# Substitutions in a nanobody against the mitochondrial 10 kDa heat shock protein

The target, the mitochondrial 10 kDa heat shock protein: MATKLKSAKSIVPLLDRILVQRIKADTKTASGIFLPEKSVEKLSEGRVISVGKGGYNKEGKLAQPSVAVGDRVLLPAYGGSNIKVGEEEYSLYRDHELLAIIKE

The starting binder, a nanobody: QVQLVESGGGSVQAGGSLRLSCAASGSTISRYTMGWFRQAPGKEREGVAALSAGFGKTYYANSVKGRFTVSLDNAKNTVYLQMNSLKPEDTALYYCAALRIYFPDDFDPEDVDYWGQGTQVTVSA

Computed backbone of the complex, before any changes:
Amino acid sequence: MATKLKSAKSIVPLLDRILVQRIKADTKTASGIFLPEKSVEKLSEGRVISVGKGGYNKEGKLAQPSVAVGDRVLLPAYGGSNIKVGEEEYSLYRDHELLAIIKE
Amino acid sequence: QVQLVESGGGSVQAGGSLRLSCAASGSTISRYTMGWFRQAPGKEREGVAALSAGFGKTYYANSVKGRFTVSLDNAKNTVYLQMNSLKPEDTALYYCAALRIYFPDDFDPEDVDYWGQGTQVTVSA
């Protein structure tokens, strides 16, 4: 059942969780690579909308997430918790689940 | 914890200019959406200008477009607000803000994670 949220701002990521707005498959990537819409096994991209305060490392200290607001990121083929807000698709990930920052 | 310290406020006559500074400590400003809010007496706090380095985008309230410019200096971990062609209606307490969130066209004080103390700007006719 889809969550009835008025805005993605209502989603405040906890710990090292990252809220990502998914980029539609038919959108050209910043790298210029076309991603075919019908590819089920291809990785997805997203834009970091919000970040949690961070997680605790092995030393018990608060570590900031590896990504910052506005980063363009490569997402895994599986995982994440999907959230639809209106027409927009969002997903929550743990910091370590994100694959890469895509430099533009 | 991020700490934000504003400076550069003061009094100026209409048509004049001021430059506000916001020095940040405890984290780098490039990790946040950085911006400025203001609150005039008897009014709600409103967003004025914002900059998200990660998105490469700026936001300006319609009332300040063309007159105000937000910028940052990563080496000094400081965000600036250049205010030109000031009007009496720009009189307000100006706050620096840092947000762990970014939404275009939606710069709401309820989304602010860290506030500065505020600096007064007074524009006389």

The site includes target strand residues Arg47 to Val51, nearby Lys53, the mostly looped stretch from Gln64 to Asp71, and helical Lys9. The binder's CDR1 loop meets Gln64 and Ala68, CDR2 meets Arg47, Val69 and Gly70, and CDR3 follows the strand and reaches Lys9. Numbering is sequential along each chain and follows no antibody scheme.

All structures and binding outcomes here are computed, not measured. Each candidate is made from the running best, initially the starting design.

## S30F and G54E

Binder Ser30 in CDR1 grazes target Ala68, while Gly54 in CDR2 brushes target Arg47, Val69 and Gly70. Predicted binding under these substitutions is severely impaired. No reliable pose emerges. Either larger side chain might crowd the interface, but their effects cannot be separated.

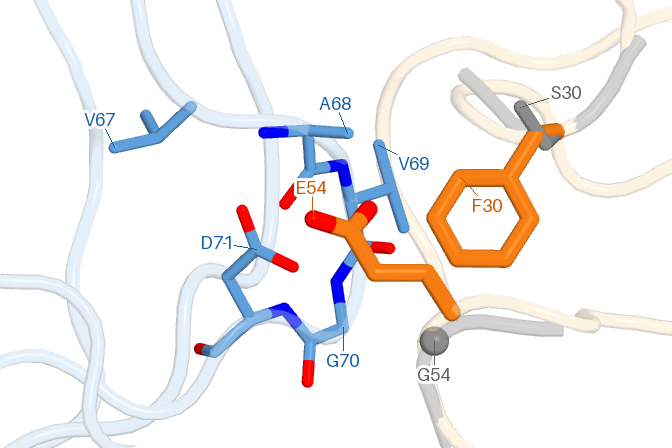
S30F and G54E overlaid on the earlier pose, with old side chains gray, new ones orange and target Val67 to Asp71 blue. In every panel, a dashed line is a polar contact in that particular model; the text counts only contacts that most of the models share.

## R100Q and D106E

In CDR3, Arg100 hydrogen-bonds to the backbone of target Val51 and rests against Lys53, while binder Asp106 forms a salt bridge with target Lys9. There is reason to expect that this pair makes binding weaker. The pose becomes uncertain, and either substitution could be responsible.

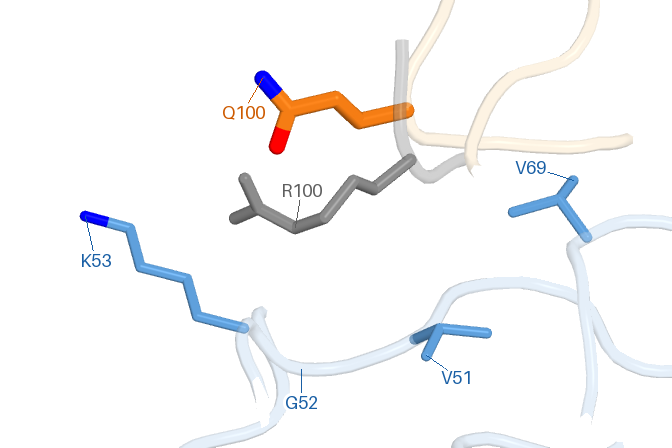
R100Q beside target Val51, Gly52 and Lys53.

## R31E

Binder Arg31 in CDR1 hydrogen-bonds to target Gln64 and the backbones of Pro65 and Val67. For predicted binding, R31E is very harmful. The binder finds no dependable placement. Glutamate cannot donate hydrogen bonds to backbone carbonyls, and its negative charge may be unwelcome near them.

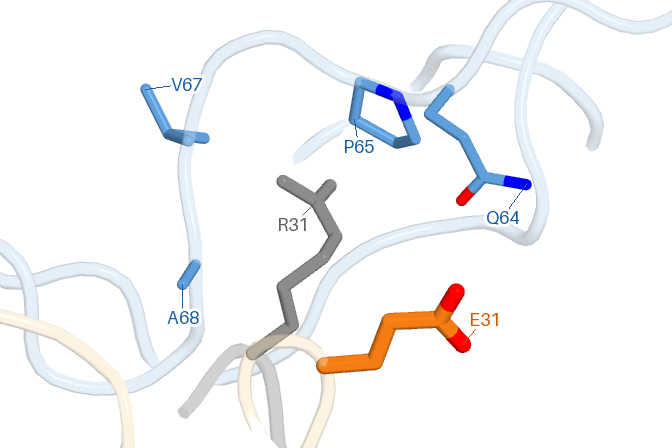
R31E near target Gln64, Pro65, Val67 and Ala68.

## D108Y

Binder Asp108 in CDR3 makes a salt bridge with target Lys9. The D108Y variant is predicted to bind less avidly than the running best. Its pose is unresolved, leaving both the lost charge and the bulky ring as possible causes.

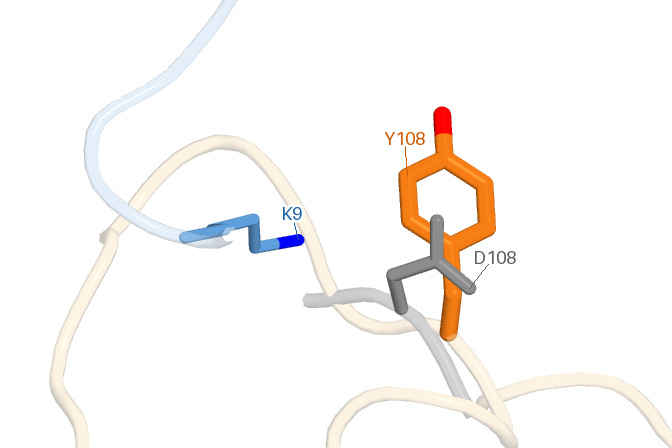
D108Y beside target Lys9.

## I101E

Binder Ile101 in CDR3 lies against target Lys9, Ile49 and Ser50. Following I101E, modelled affinity decreases sharply relative to the running best. No clear pose remains. Despite the nearby lysine, a carboxylate probably pays too much to shed water beside Ile49.

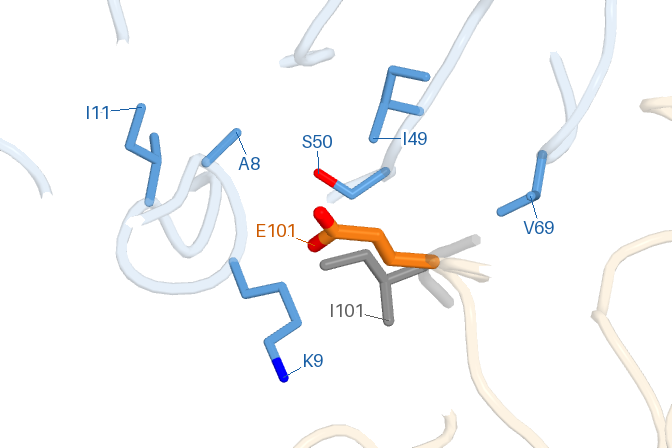
I101E overlaid on the earlier pose, near target Lys9, Ile49 and Ser50.

## R100D

This substitution shortens binder Arg100 and reverses its charge where it meets target Val51 and Lys53. In the computed evaluation, R100D hurts binding badly. The new contacts are uncertain, but aspartate presumably cannot replace the hydrogen bond that arginine's side chain donates to the target backbone.

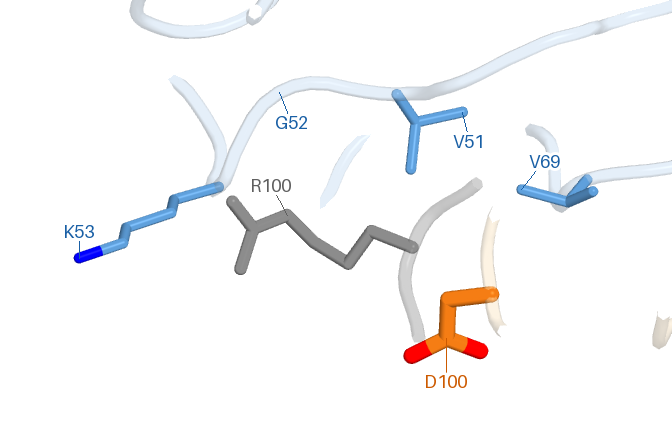
R100D beside target Val51, Gly52 and Lys53.

## D108L

Leucine now replaces binder Asp108, a salt-bridge partner of target Lys9. Predicted binding under D108L is essentially preserved, and the substitution is not carried forward. Leu108 only grazes Lys9. The salt bridge therefore seems dispensable, which suggests that tyrosine's problem is size or shape.

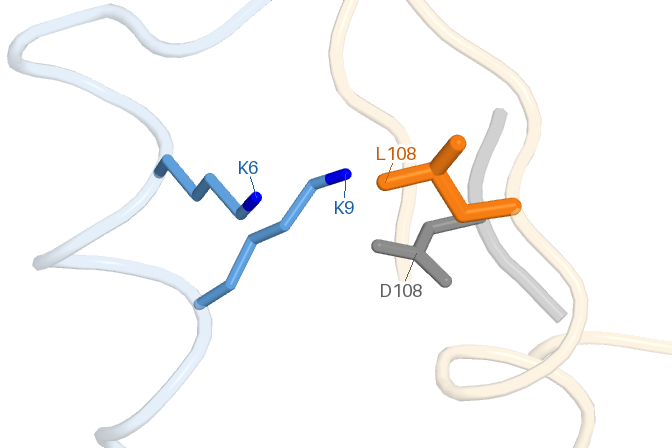
D108L near target Lys6 and Lys9.

## I101L

Binder Ile101, in contact with target Lys9, Ile49 and Ser50, becomes its isomer leucine. There is reason to expect that I101L makes binding stronger, and this candidate becomes the running best. Leu101 keeps steady contact only with Ser50, so the contacts do not explain the gain. Unlike glutamate, leucine remains hydrophobic, and its different branching may suit the loop.

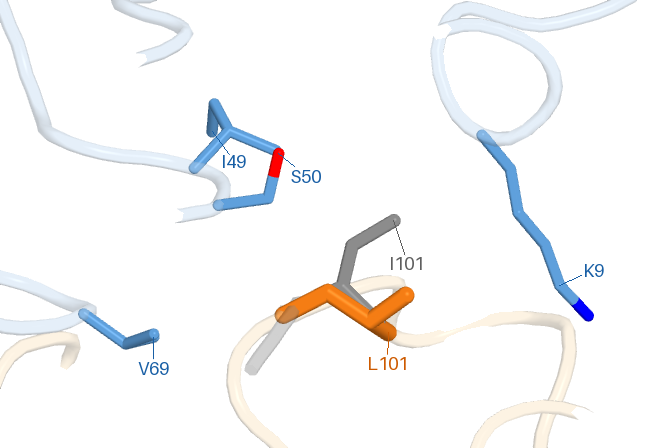
I101L beside target Lys9, Ile49 and Ser50.

## F103D

Binder Phe103 in CDR3 covers target Ala8, Lys9 and Ile49. For modelled binding, F103D is highly detrimental. No trustworthy pose results. A small, charged aspartate is probably a poor replacement for a ring spread over these aliphatic surfaces.

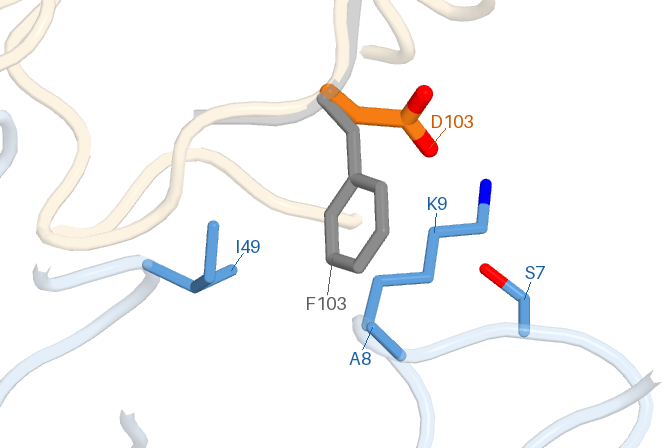
F103D near target Ala8, Lys9 and Ile49.

## G54Q

Binder Gly54, lightly touching target Arg47, Val69 and Gly70, now changes alone. The G54Q variant is expected to bind less avidly than the running best. Its placement is unclear. This position may lack room for a long side chain or need glycine's backbone freedom, and either would fit the earlier candidate containing G54E.

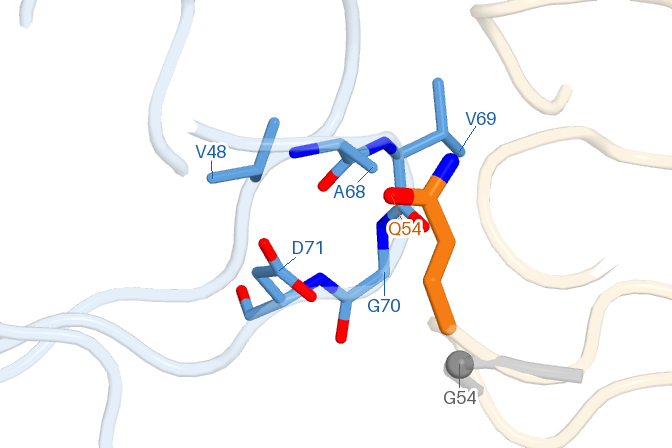
G54Q overlaid on the earlier pose, near target Val69, Gly70 and Asp71.

## R100P

Binder Arg100 lies along target Val51, Gly52 and Lys53, and pairs its backbone with that of Val51. Following R100P, predicted affinity falls far below that of the running best. No convincing pose is found. Proline lacks both a backbone NH and arginine's reach, so it could disrupt the pairing and the packing together.

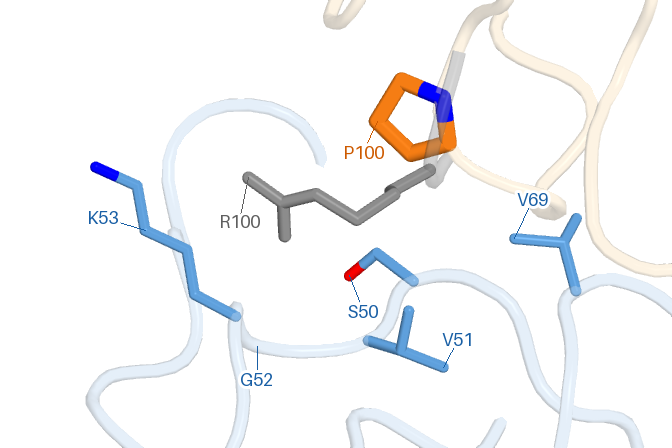
R100P overlaid on the earlier pose, along target Ser50 to Lys53.

## L101I and P104D

Binder Leu101, touching target Ser50, reverts to isoleucine, while binder Pro104, with no consistent target contact, becomes aspartate. In the computed evaluation, the pair hurts binding. Ile101 touches Lys9 and Ser50, and Asp104 finds no steady partner. Binder Asp106 loses its salt bridge to target Lys9, and binder Arg100 comes near the like charge of target Lys53. The reversion plausibly contributes, and losing proline may also loosen CDR3.

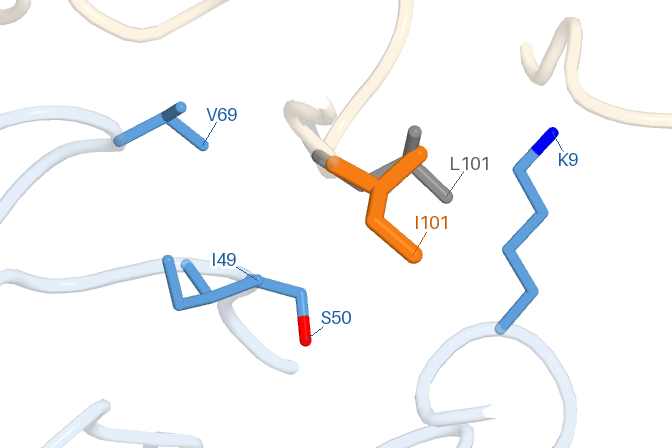
L101I beside target Lys9, Ile49 and Ser50.

## F55L

Binder Phe55 in CDR2 sits against target Arg47, Ile49, Val69 and Gly70. Predicted binding under F55L is greatly impaired. The complex has no well-defined pose. Hydrophobicity alone seems insufficient here, perhaps because a flat ring fits against arginine and glycine better than a branched chain does.

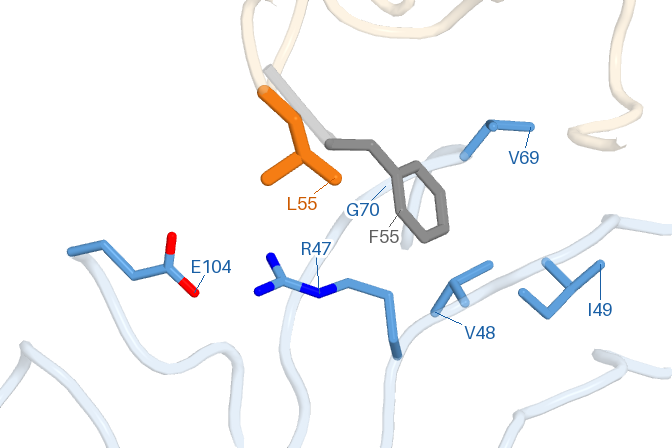
F55L overlaid on the earlier pose, near target Arg47, Ile49, Val69 and Gly70.

## S27L and R31L

In the running best, binder Ser27 grazes target Gln64. Binder Arg31 touches target Ala68, hydrogen-bonds to the Pro65 backbone and pairs its own backbone with Val69. There is reason to expect that these CDR1 substitutions make binding much stronger, and both are carried forward.

Leu27 still only grazes Gln64, while Leu31 nestles against Gln64 and Ala68 and keeps the Val69 pairing. Binder Thr28 gains hydrogen bonds to Gln64, and binder Tyr32 gains contact with target Val51. Meanwhile, binder Phe55, Leu101 and Phe103 lose their packing against target Ile49, Ser50 and Lys9, respectively. CDR1 may be settling into a closer fit, though neither substitution can be credited alone. Position 31 apparently need not be positive, so the R31E result may mainly reflect the added negative charge.

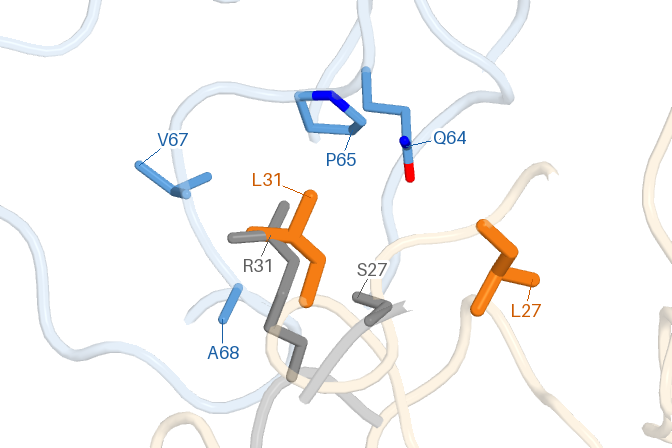
S27L and R31L near target Gln64, Pro65, Val67 and Ala68.

## Y102E

Binder Tyr102 in CDR3 contacts target Arg47, Ile49, Val69 and Gly70, and shares a backbone hydrogen bond with Ile49. For predicted binding, Y102E is very harmful. Glu102 retains that bond and still touches Ile49 and Val69, but loses Arg47 and Gly70. The ring's broad surface probably matters more than a possible attraction to arginine.

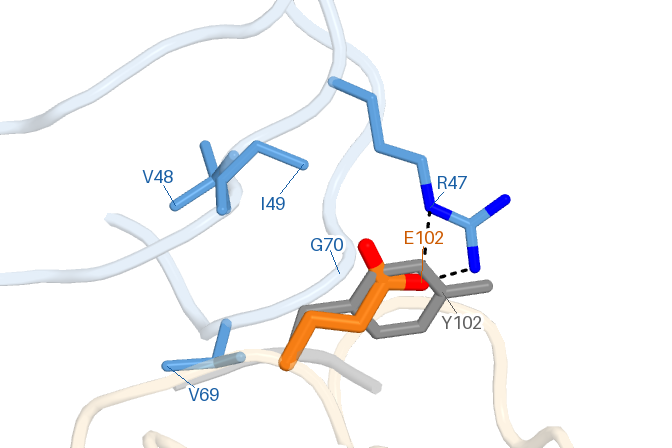
Y102E among target Arg47, Ile49, Val69 and Gly70.

## Y32R

Binder Tyr32 in CDR1 leans on target Val51 and hydrogen-bonds to Gln64. The Y32R variant is predicted to bind far less avidly than the running best. It cannot be placed reliably. Arginine can donate hydrogen bonds, but its flexible, charged side chain probably covers valine poorly.

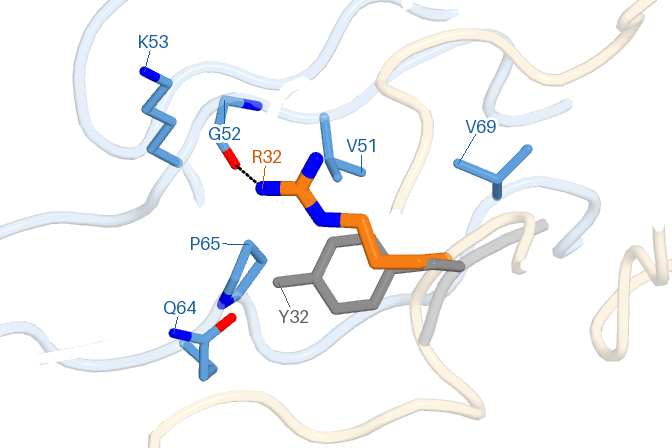
Y32R near target Val51, Lys53 and Gln64.

## F55H

Binder Phe55 now contacts target Arg47, Gly70 and Glu104. Following F55H, modelled affinity increases, and this candidate becomes the running best. His55 keeps Arg47 and Gly70 but no longer lies against Glu104. Histidine preserves the flat ring that leucine lacks, and its polarity may suit these charged surroundings, although the contacts alone do not explain the gain.

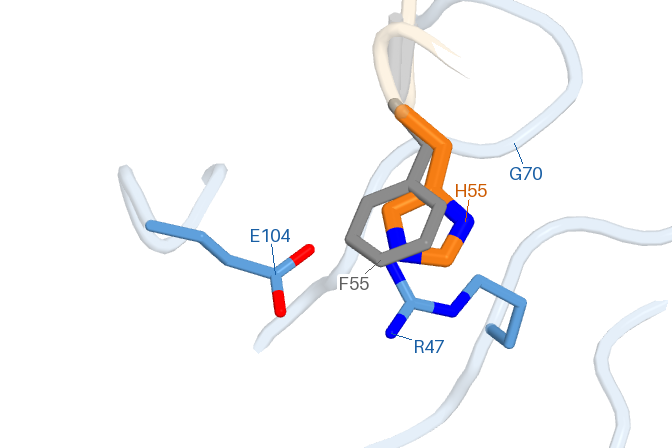
F55H beside target Arg47, Gly70 and Glu104.

## R100K

Binder Arg100 spans target Val51, Gly52 and Lys53, bonding to the Val51 backbone through both its side chain and its main chain. In the computed evaluation, R100K hurts binding. Lys100 keeps the main-chain bond and the Val51 packing but loses the rest. Positive charge alone seems insufficient, and every replacement tried here is consistent with a role for arginine's guanidinium group.

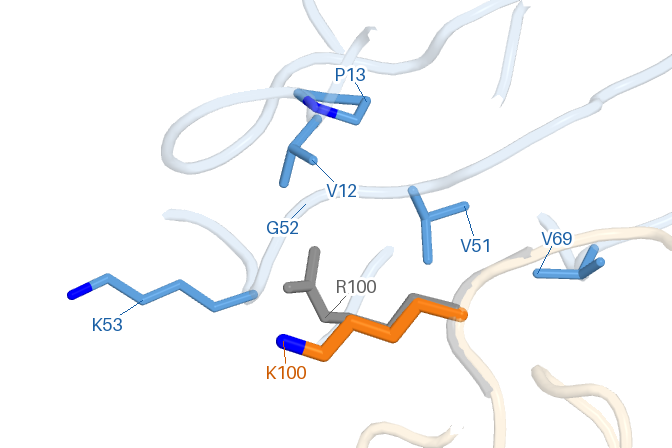
R100K beside target Val51, Gly52 and Lys53.

## The resulting design and the target's preferences

The overall best carries S27L, R31L, F55H and I101L. It has a confidently modelled interface and is predicted to bind far better than the starting design.

Its sequence: QVQLVESGGGSVQAGGSLRLSCAASGLTISLYTMGWFRQAPGKEREGVAALSAGHGKTYYANSVKGRFTVSLDNAKNTVYLQMNSLKPEDTALYYCAALRLYFPDDFDPEDVDYWGQGTQVTVSA

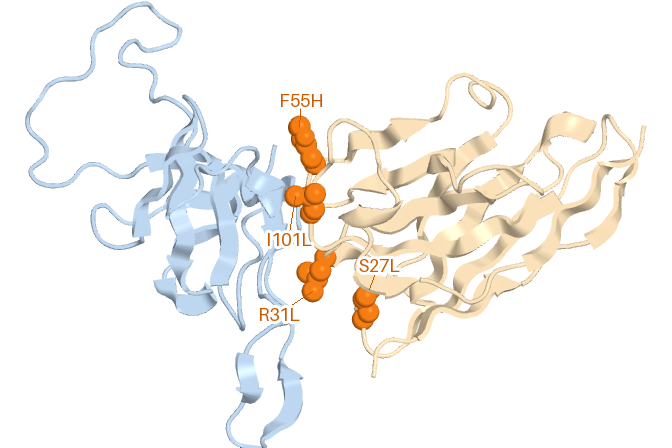
The final complex, with the target pale blue, the binder pale orange and the substituted side chains as orange spheres.

The predictions favor a binder whose CDR3 pairs with the target strand, backbone to backbone, through binder Arg100 at Val51 and Tyr102 at Ile49. They prefer arginine at binder position 100, leucine at 101, which ends up against target Lys9 and Ile49, and aromatic rings over acids at 102 and 103. Binder Asp111 retains a salt bridge to target Lys9, though its importance is untested.

In CDR1, they favor the leucine pair at 27 and 31, with Thr28 and Tyr32 hydrogen-bonding to target Gln64. In CDR2, they favor glycine at 54 and a flat ring at 55, preferably histidine, against target Arg47 and Gly70.

They argue against acids at binder positions 31 and 100 to 103, even though the target offers lysines and an arginine nearby. They also disfavor arginine at 32, a long side chain at 54, leucine at 55, proline or lysine at 100, and tyrosine at 108.